The site on large ribosomal subunit protein bL9 poses a problem of mixed chemistry. Aromatic rings lie beside charged side chains and exposed loop backbone, so a binder has to cover nonpolar surface while compensating polar groups for the water they lose.

Target sequence: MNVILLDKIANLGSLGDQVSVKSGYARNFLFPQGKAVPATKSNVDLFEQRRAEYEAKLADQLAAAQARAEKVNALDAVTIASKAGDEGKLFGSIGTRDIADAVTAAGVEVKKSEVLMPHGTLREVGEFDIELHLHADVFANITLKVVPAE

The starting minibinder, 94 residues long: SRAFYENMSKELYEKIADYVQELDEVLMALRAEGRDKDADLVMELLNLLFEVLEYGPDEVRFEEMFAVIERIEDKEIAKEAIETIEKLKRRALQ

Predicted structure:
Amino acid sequence: MNVILLDKIANLGSLGDQVSVKSGYARNFLFPQGKAVPATKSNVDLFEQRRAEYEAKLADQLAAAQARAEKVNALDAVTIASKAGDEGKLFGSIGTRDIADAVTAAGVEVKKSEVLMPHGTLREVGEFDIELHLHADVFANITLKVVPAE
Amino acid sequence: SRAFYENMSKELYEKIADYVQELDEVLMALRAEGRDKDADLVMELLNLLFEVLEYGPDEVRFEEMFAVIERIEDKEIAKEAIETIEKLKRRALQ
Repeated sequence: MNVILLDKIANLGSLGDQVSVKSGYARNFLFPQGKAVPATKSNVDLFEQRRAEYEAKLADQLAAAQARAEKVNALDAVTIASKAGDEGKLFGSIGTRDIADAVTAAGVEVKKSEVLMPHGTLREVGEFDIELHLHADVFANITLKVVPAE
Repeated sequence: SRAFYENMSKELYEKIADYVQELDEVLMALRAEGRDKDADLVMELLNLLFEVLEYGPDEVRFEEMFAVIERIEDKEIAKEAIETIEKLKRRALQ
């Protein structure tokens, strides 16, 4: 189905682009989250009448994401304690939710979905550079210290 | 990183989008039959696939998908999901 994008979406397009997508993706994700509308004649016309409003809204969202990134980048190292064996291997693992909760507890609200872990969960003690994807065009980094729990 | 974000090919995007469509049909069938526990788990799997479409693939998303699939009671749905997600993971992280 054809949709008009109301947001910049990675790998899909930019504000006002008309793109073809699978209906399940639109119904379950794009429409409920206000990221697109069906590309009907009336919606195309309404979008063009309100383009400046959408541009202003996205500029505000970008500015908010940049401010959040500055706060994240200014954080001291974030520490998670986890049970570990003699060789520093964790009994469990540390995933995106654990990291998001730790960053949020450190003073900057971060969702699980915003945490990038390209190499999988963490299974050992150490220091790790964790990247956050806060907005389509905004990234931030933290230093995560995984330490043995008592 | 941005490198992982930029590595999603058009082919991978289309394969994920096709599977999203299949899971949407499974979700609708499960809801129509009153099988809400498995329907909720299929919706969790859909949400993880949406994260991959939006933020790019990474290994932790696929690990979370397998964890969700393990909780699915319908063995045919779980088997097909495992096979499909393994294929997608290999294409995404090779």

All structures and binding outcomes here are computed, and no affinity measurement supports them. Each variant introduces substitutions into the running best binder and is compared with it.

## Position 21

With p.Gln21Glu, in helix 2, predicted affinity increases. Glutamine hydrogen-bonds to target Ser23 and the Gly24 backbone; glutamate lies against target Lys22 and Gly24 and bonds to the backbone of Gly24 and Tyr25. A carboxylate plausibly suits the backbone amides at the start of this target helix. The variant becomes the running best.

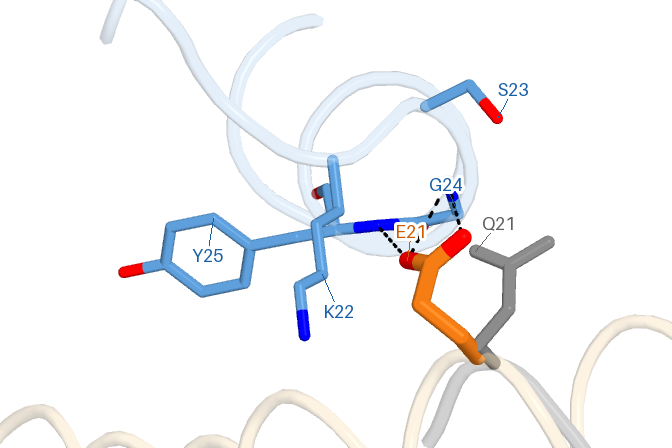
Binder p.Gln21Glu, with the old side chain gray, the new one orange, and target Lys22, Ser23, Gly24 and Tyr25 blue. These views use one predicted model apiece and draw its polar contacts as dashes; the discussion ignores those that don't recur across predictions.

## Positions 29 and 60

Combining p.Ala29Glu and p.Val60Thr leaves predicted affinity about the same, and neither is kept. Binder position 29 makes no lasting contact in either form. In helix 4, valine rests on target Thr96, Met117 and Gly120, whereas the similarly shaped threonine only grazes Thr96 and Thr121, a loosening that appears tolerable.

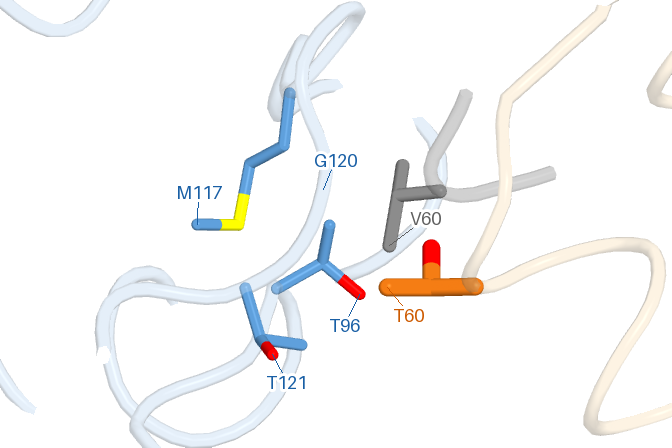
Binder p.Val60Thr beside target Thr96, Met117, Gly120 and Thr121.

## Positions 13 and 21

The variant with p.Tyr13Trp and p.Glu21Arg scores far below the running best and is discarded. Tryptophan extends a helix 2 contact from target Asn11 to Leu12 and Tyr25. Arginine still touches target Lys22 but loses glutamate's backbone hydrogen bonds. Positive charge beside a lysine may be costly, although the bulkier ring could also contribute.

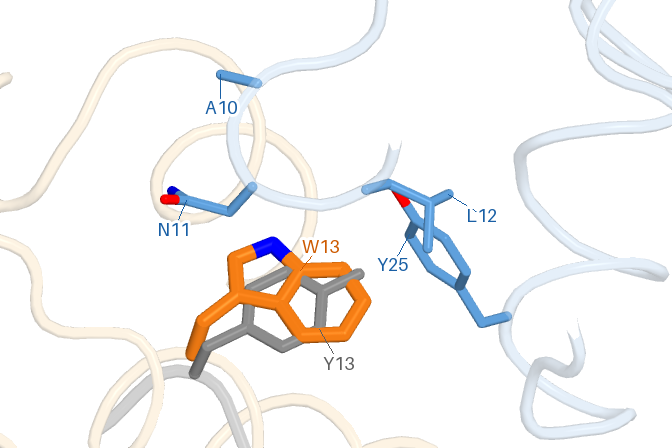
Binder p.Tyr13Trp near target Asn11, Leu12 and Tyr25.

## Positions 54 and 61

Together, p.Glu54Gln and p.Arg61Gln score level with the running best, which stands. Binder position 54, in helix 3, trades a salt bridge with target Lys35 for a hydrogen bond to Tyr25 and contact with Phe29. Position 61, in helix 4, releases the backbone of target Ser113 and Val115. The gains may offset the losses.

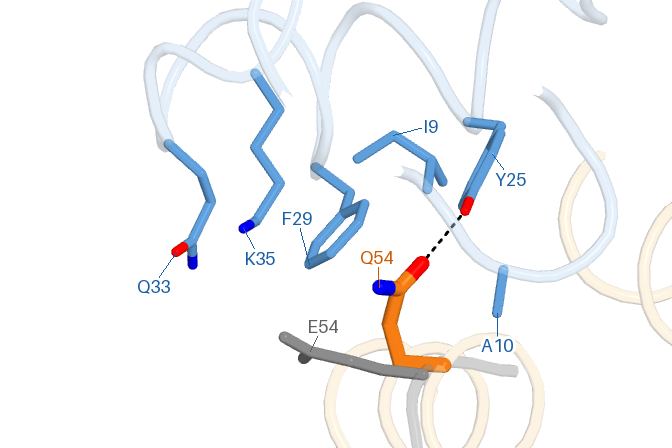
Binder p.Glu54Gln among target Tyr25, Phe29 and Lys35.

## Positions 58 and 63

After p.Asp58Pro and p.Glu63Asn, the modelled interaction gets weaker, so both are dropped. The binder's loop aspartate bonds to the target Met117 backbone and sits against Met117 and Pro118; proline, lacking a polar side chain, merely brushes them. Asparagine forfeits a bond from helix 4 to the target Thr121 backbone. Either loss could matter.

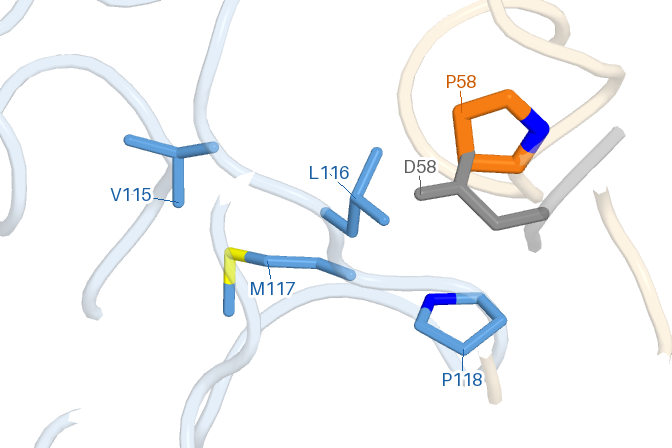
Binder p.Asp58Pro alongside target Val115 to Pro118.

## Positions 18 and 50

Pairing p.Asp18Tyr with p.Phe50Gln sharply decreases predicted affinity, and the variant is set aside. Binder Asp18, in helix 2, forms a salt bridge with target Lys22, while Phe50, in helix 3, nestles against target Tyr25, Asn28 and Phe29. The variant removes both the charge and the ring, but it cannot be placed reliably on the target, so its contacts are unknown.

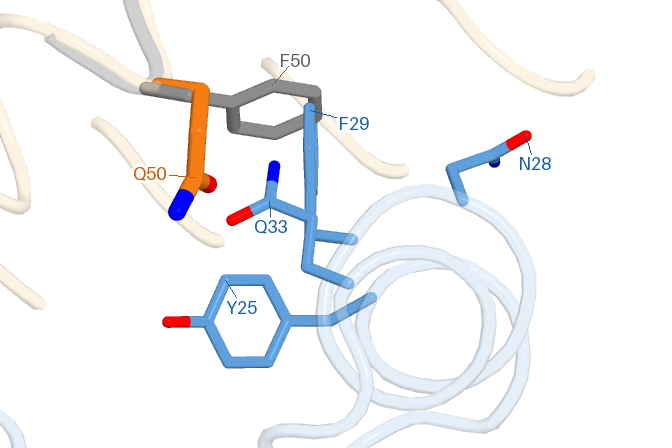
Binder p.Phe50Gln with target Tyr25, Asn28 and Phe29.

## Positions 13 and 50

Carrying p.Tyr13Ala and p.Phe50Gln, the binder underperforms in silico and is not retained. Alanine meets target Tyr25 in place of Asn11, and glutamine exchanges aromatic packing for a bond to the target Asn28 backbone. The binder shifts, and its Glu21 loses its backbone hydrogen bonds. The phenyl ring may help seat the binder, though its removal is not tested alone.

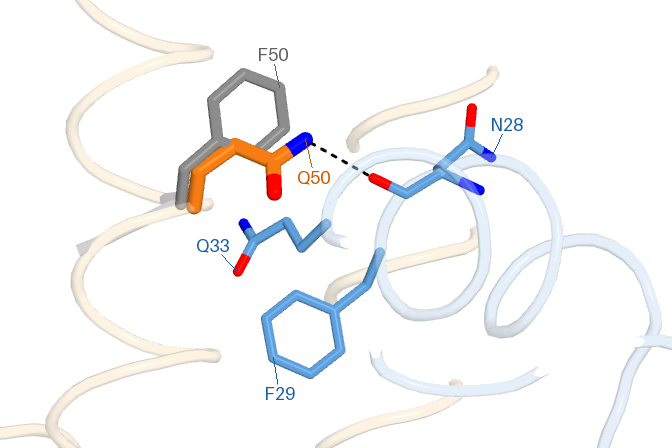
Binder p.Phe50Gln near target Asn28, Phe29 and Gln33, with the old binder superimposed on the new pose.

## Positions 13 and 61

Introducing p.Tyr13Phe and p.Arg61Lys makes no clear difference to predicted affinity, and the running best stays. Phenylalanine preserves the contact with target Asn11. Lysine, shorter than arginine, only skims target Ser113 and gives up the backbone bonds to Ser113 and Val115, which again seem dispensable.

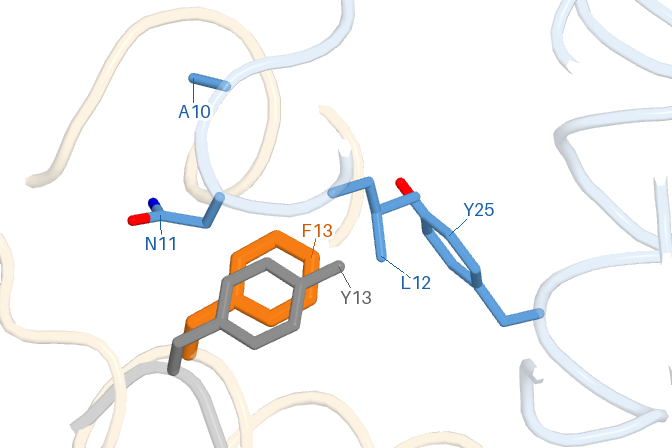
Binder p.Tyr13Phe beside target Asn11, Leu12 and Tyr25.

## Positions 17 and 60

The combination of p.Ala17Leu and p.Val60Thr outperforms the running best in silico and replaces it. In helix 2, alanine scarcely reaches target Lys22, whereas leucine lies against Tyr25. Threonine again loosens valine's contacts, lightly touching target Thr96 and Thr121. Since it appeared earlier without benefit, extra nonpolar cover for the tyrosine is a plausible explanation, but neither substitution is isolated.

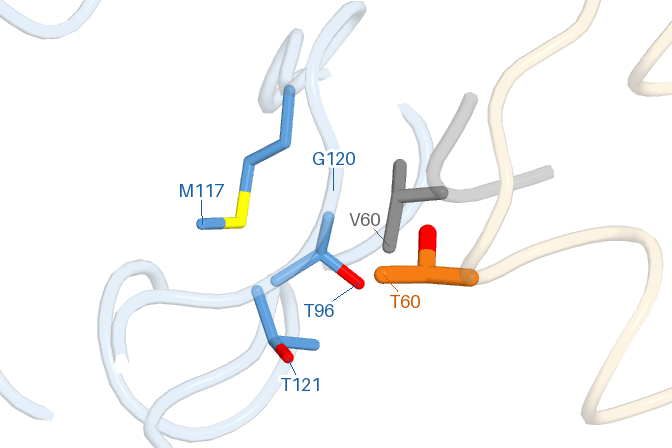
Binder p.Val60Thr with target Thr96, Met117, Gly120 and Thr121.

## Position 54

On its own, p.Glu54Tyr decreases predicted affinity and is rejected. The salt bridge to target Lys35 gives way to packing against Phe29. Glutamine also lost that bridge, in a pair with no net penalty, so tyrosine's bulk or its failure to hydrogen-bond to target Tyr25 may make the difference.

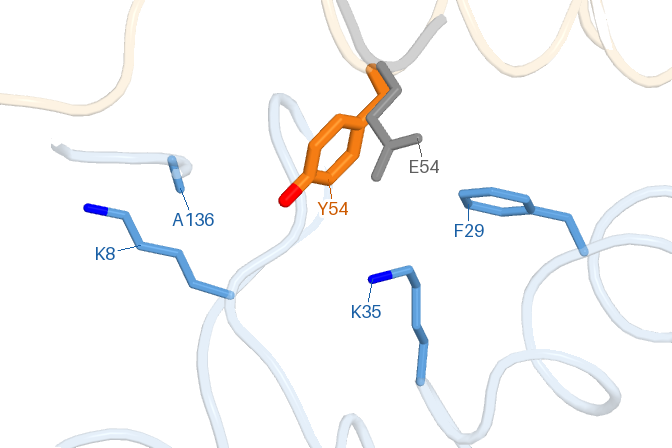
Binder p.Glu54Tyr near target Phe29 and Lys35.

## Positions 59 and 61

With p.Glu59Lys and p.Arg61Trp, both in helix 4, the variant scores below the running best and is dropped. Lysine adds target His119 to an existing Gly120 contact, and tryptophan leans on target Ser113, which arginine only grazes here. Binder Glu51 loses its salt bridge to target Lys112, but neutral variants lose it too, so the contacts do not settle the cause.

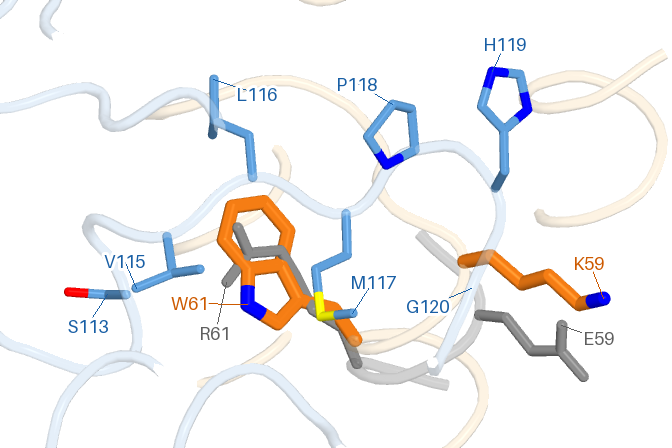
Binder p.Glu59Lys and p.Arg61Trp with target Ser113, His119 and Gly120.

## Positions 46 and 50

Under p.Leu46Phe and p.Phe50His, the modelled interaction gets much weaker, and neither is kept. In helix 3, the new phenylalanine presses on target Asn28, which leucine hardly reaches. Histidine retains target Tyr25 and Phe29 but loses Asn28. A smaller, polar ring may suit this patch poorly, or the larger neighbour may crowd it.

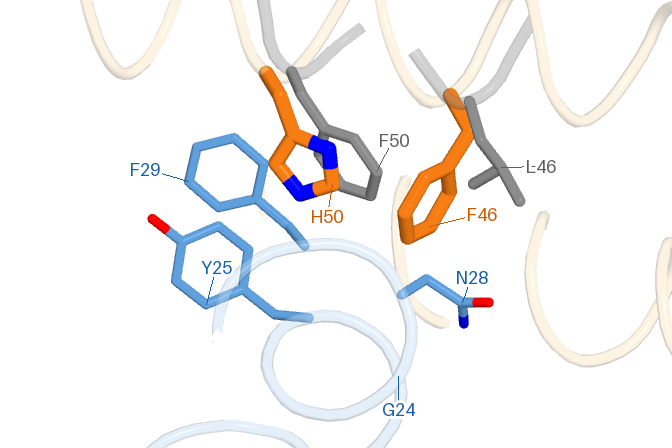
Binder p.Phe50His and p.Leu46Phe facing target Tyr25, Asn28 and Phe29.

## Positions 46 and 50 revisited

The pair p.Leu46Met and p.Phe50Trp underperforms heavily in silico and is discarded. Methionine makes fuller contact with target Asn28, and tryptophan keeps phenylalanine's partners. However, binder Leu53 leaves target Tyr25 and, as in the preceding variant, binder Met28 leaves target Arg27. Added bulk at either position could be prising the surfaces apart.

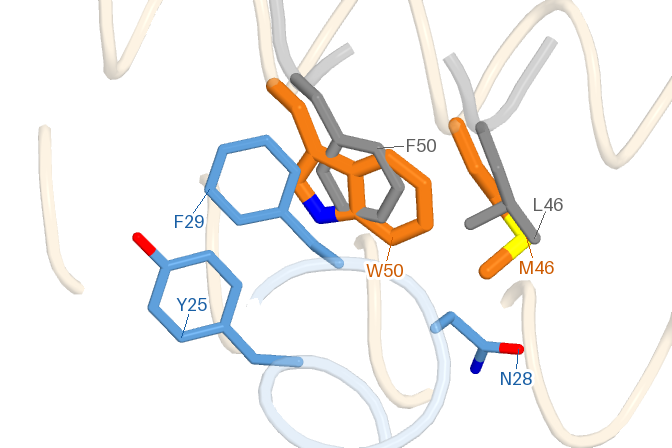
Binder p.Phe50Trp and p.Leu46Met facing target Tyr25, Asn28 and Phe29.

## Positions 13 and 80

When p.Tyr13Phe accompanies p.Glu80Lys, predicted affinity increases, and both are carried forward. Either ring at position 13 rests on target Asn11, and position 80, in helix 5, has no persistent target contact before or after. The contacts do not explain this gain.

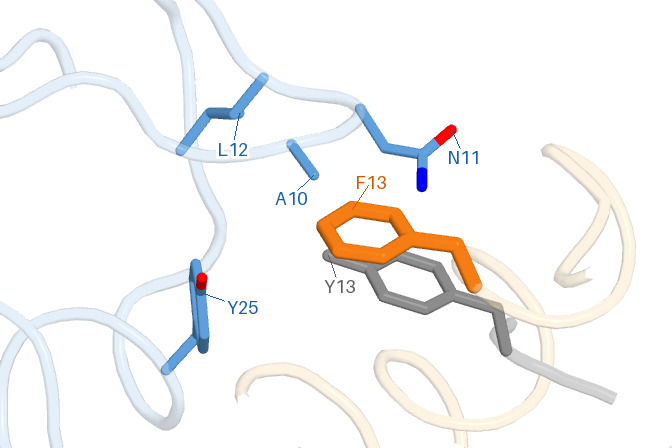
Binder p.Tyr13Phe with target Ala10, Asn11, Leu12 and Tyr25.

## Position 20

The single substitution p.Val20Ile leaves the modelled interaction essentially unchanged and is not adopted. Valine in helix 2 sits against target Tyr25, while isoleucine only brushes Gly24 and Tyr25. The extra carbon apparently finds no useful space to fill.

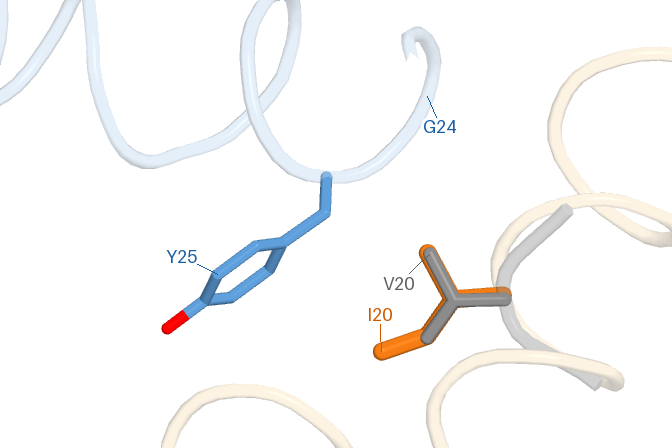
Binder p.Val20Ile next to target Gly24 and Tyr25.

## Positions 8 and 60

A variant bearing p.Met8Phe and p.Thr60Val scores on a par with the running best, which is retained. Binder loop position 8 stays at the fringe of target Asn11. Threonine by now contacts target Thr96, Met117 and Gly120, and valine adds Thr121, suggesting that either small branched residue fits.

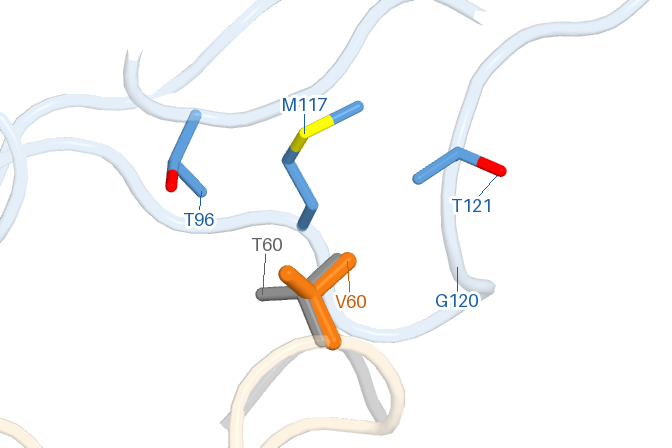
Binder p.Thr60Val among target Thr96, Met117, Gly120 and Thr121.

## Positions 8 and 58

With p.Met8Leu and p.Asp58Ile, predicted affinity decreases, and both are abandoned. Leucine's backbone gains a hydrogen bond to target Asn11. Isoleucine contacts target Leu116 in place of Met117 and Pro118 and cannot reproduce aspartate's bond to the Met117 backbone. As with proline, that loss is a possible cause, though a second substitution again complicates the reading.

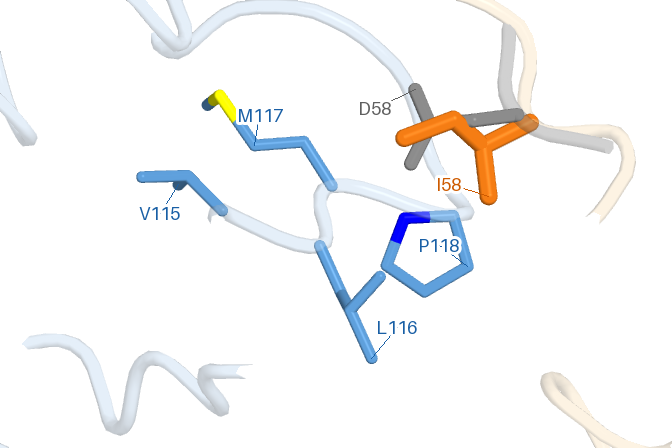
Binder p.Asp58Ile alongside target Val115 to Pro118.

## Positions 4 and 10

Following p.Phe4Leu and p.Lys10Gln, the modelled interaction gets stronger, giving a new running best. Leucine in helix 1 touches target Pro118 more lightly than phenylalanine does, while binder Ser1 gains contact there. In helix 2, glutamine keeps lysine's bond to the target Asn11 backbone and also engages its side chain. Amide pairing may help, but the two contributions cannot be separated.

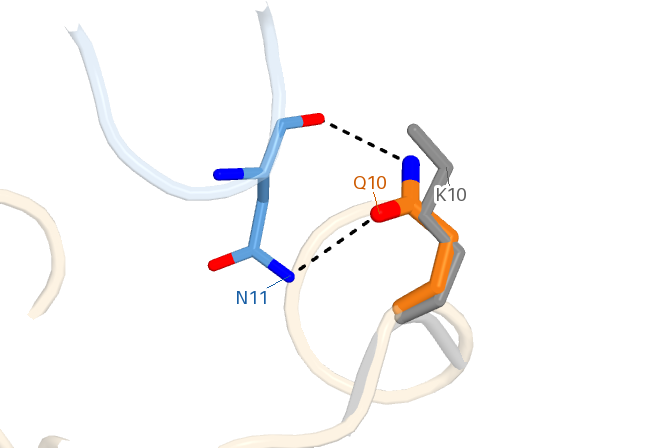
Binder p.Lys10Gln beside target Asn11.

## The resulting interface

The overall best design carries p.Phe4Leu, p.Lys10Gln, p.Tyr13Phe, p.Ala17Leu, p.Gln21Glu, p.Val60Thr and p.Glu80Lys. Its predicted affinity is far above that of the start, and its interface is modelled with confidence.

Final sequence: SRALYENMSQELFEKILDYVEELDEVLMALRAEGRDKDADLVMELLNLLFEVLEYGPDETRFEEMFAVIERIEDKEIAKKAIETIEKLKRRALQ

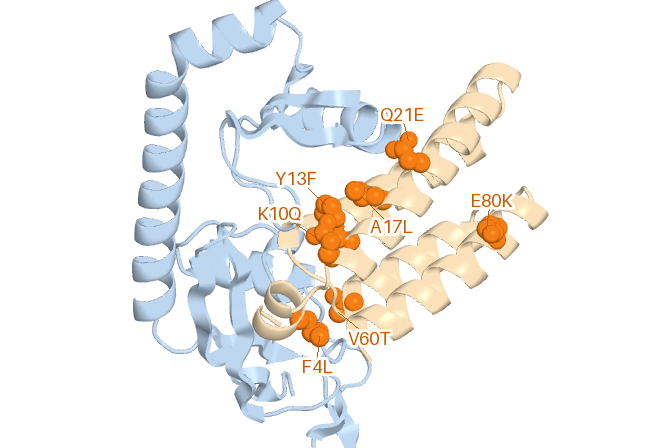
The final complex, with the target pale blue, the binder pale orange, and side chains that differ from the start as orange spheres.

The predictions favor close nonpolar packing around target Tyr25, supplied by binder Leu17, Val20 and Phe50, with Phe50 also reaching target Phe29. Acidic binder residues border this patch: Asp18, Asp24 and Glu54 pair with target Lys22, Arg27 and Lys35, respectively. Binder Glu21, the only gain traced to a single substitution, engages the backbone of target Gly24 and Tyr25. Farther out, the favored design offers hydrogen-bonding side chains, Gln10 to target Asn11 and Asp58 to the target Met117 backbone.

Binder position 60 accepts valine or threonine, and position 61 appears to tolerate lysine or glutamine. The predictions disfavor tyrosine at 54 and, on the evidence of paired substitutions, arginine at 21, nonpolar replacements for Asp58, lysine at 59 with tryptophan at 61, and polar or larger replacements for Phe50.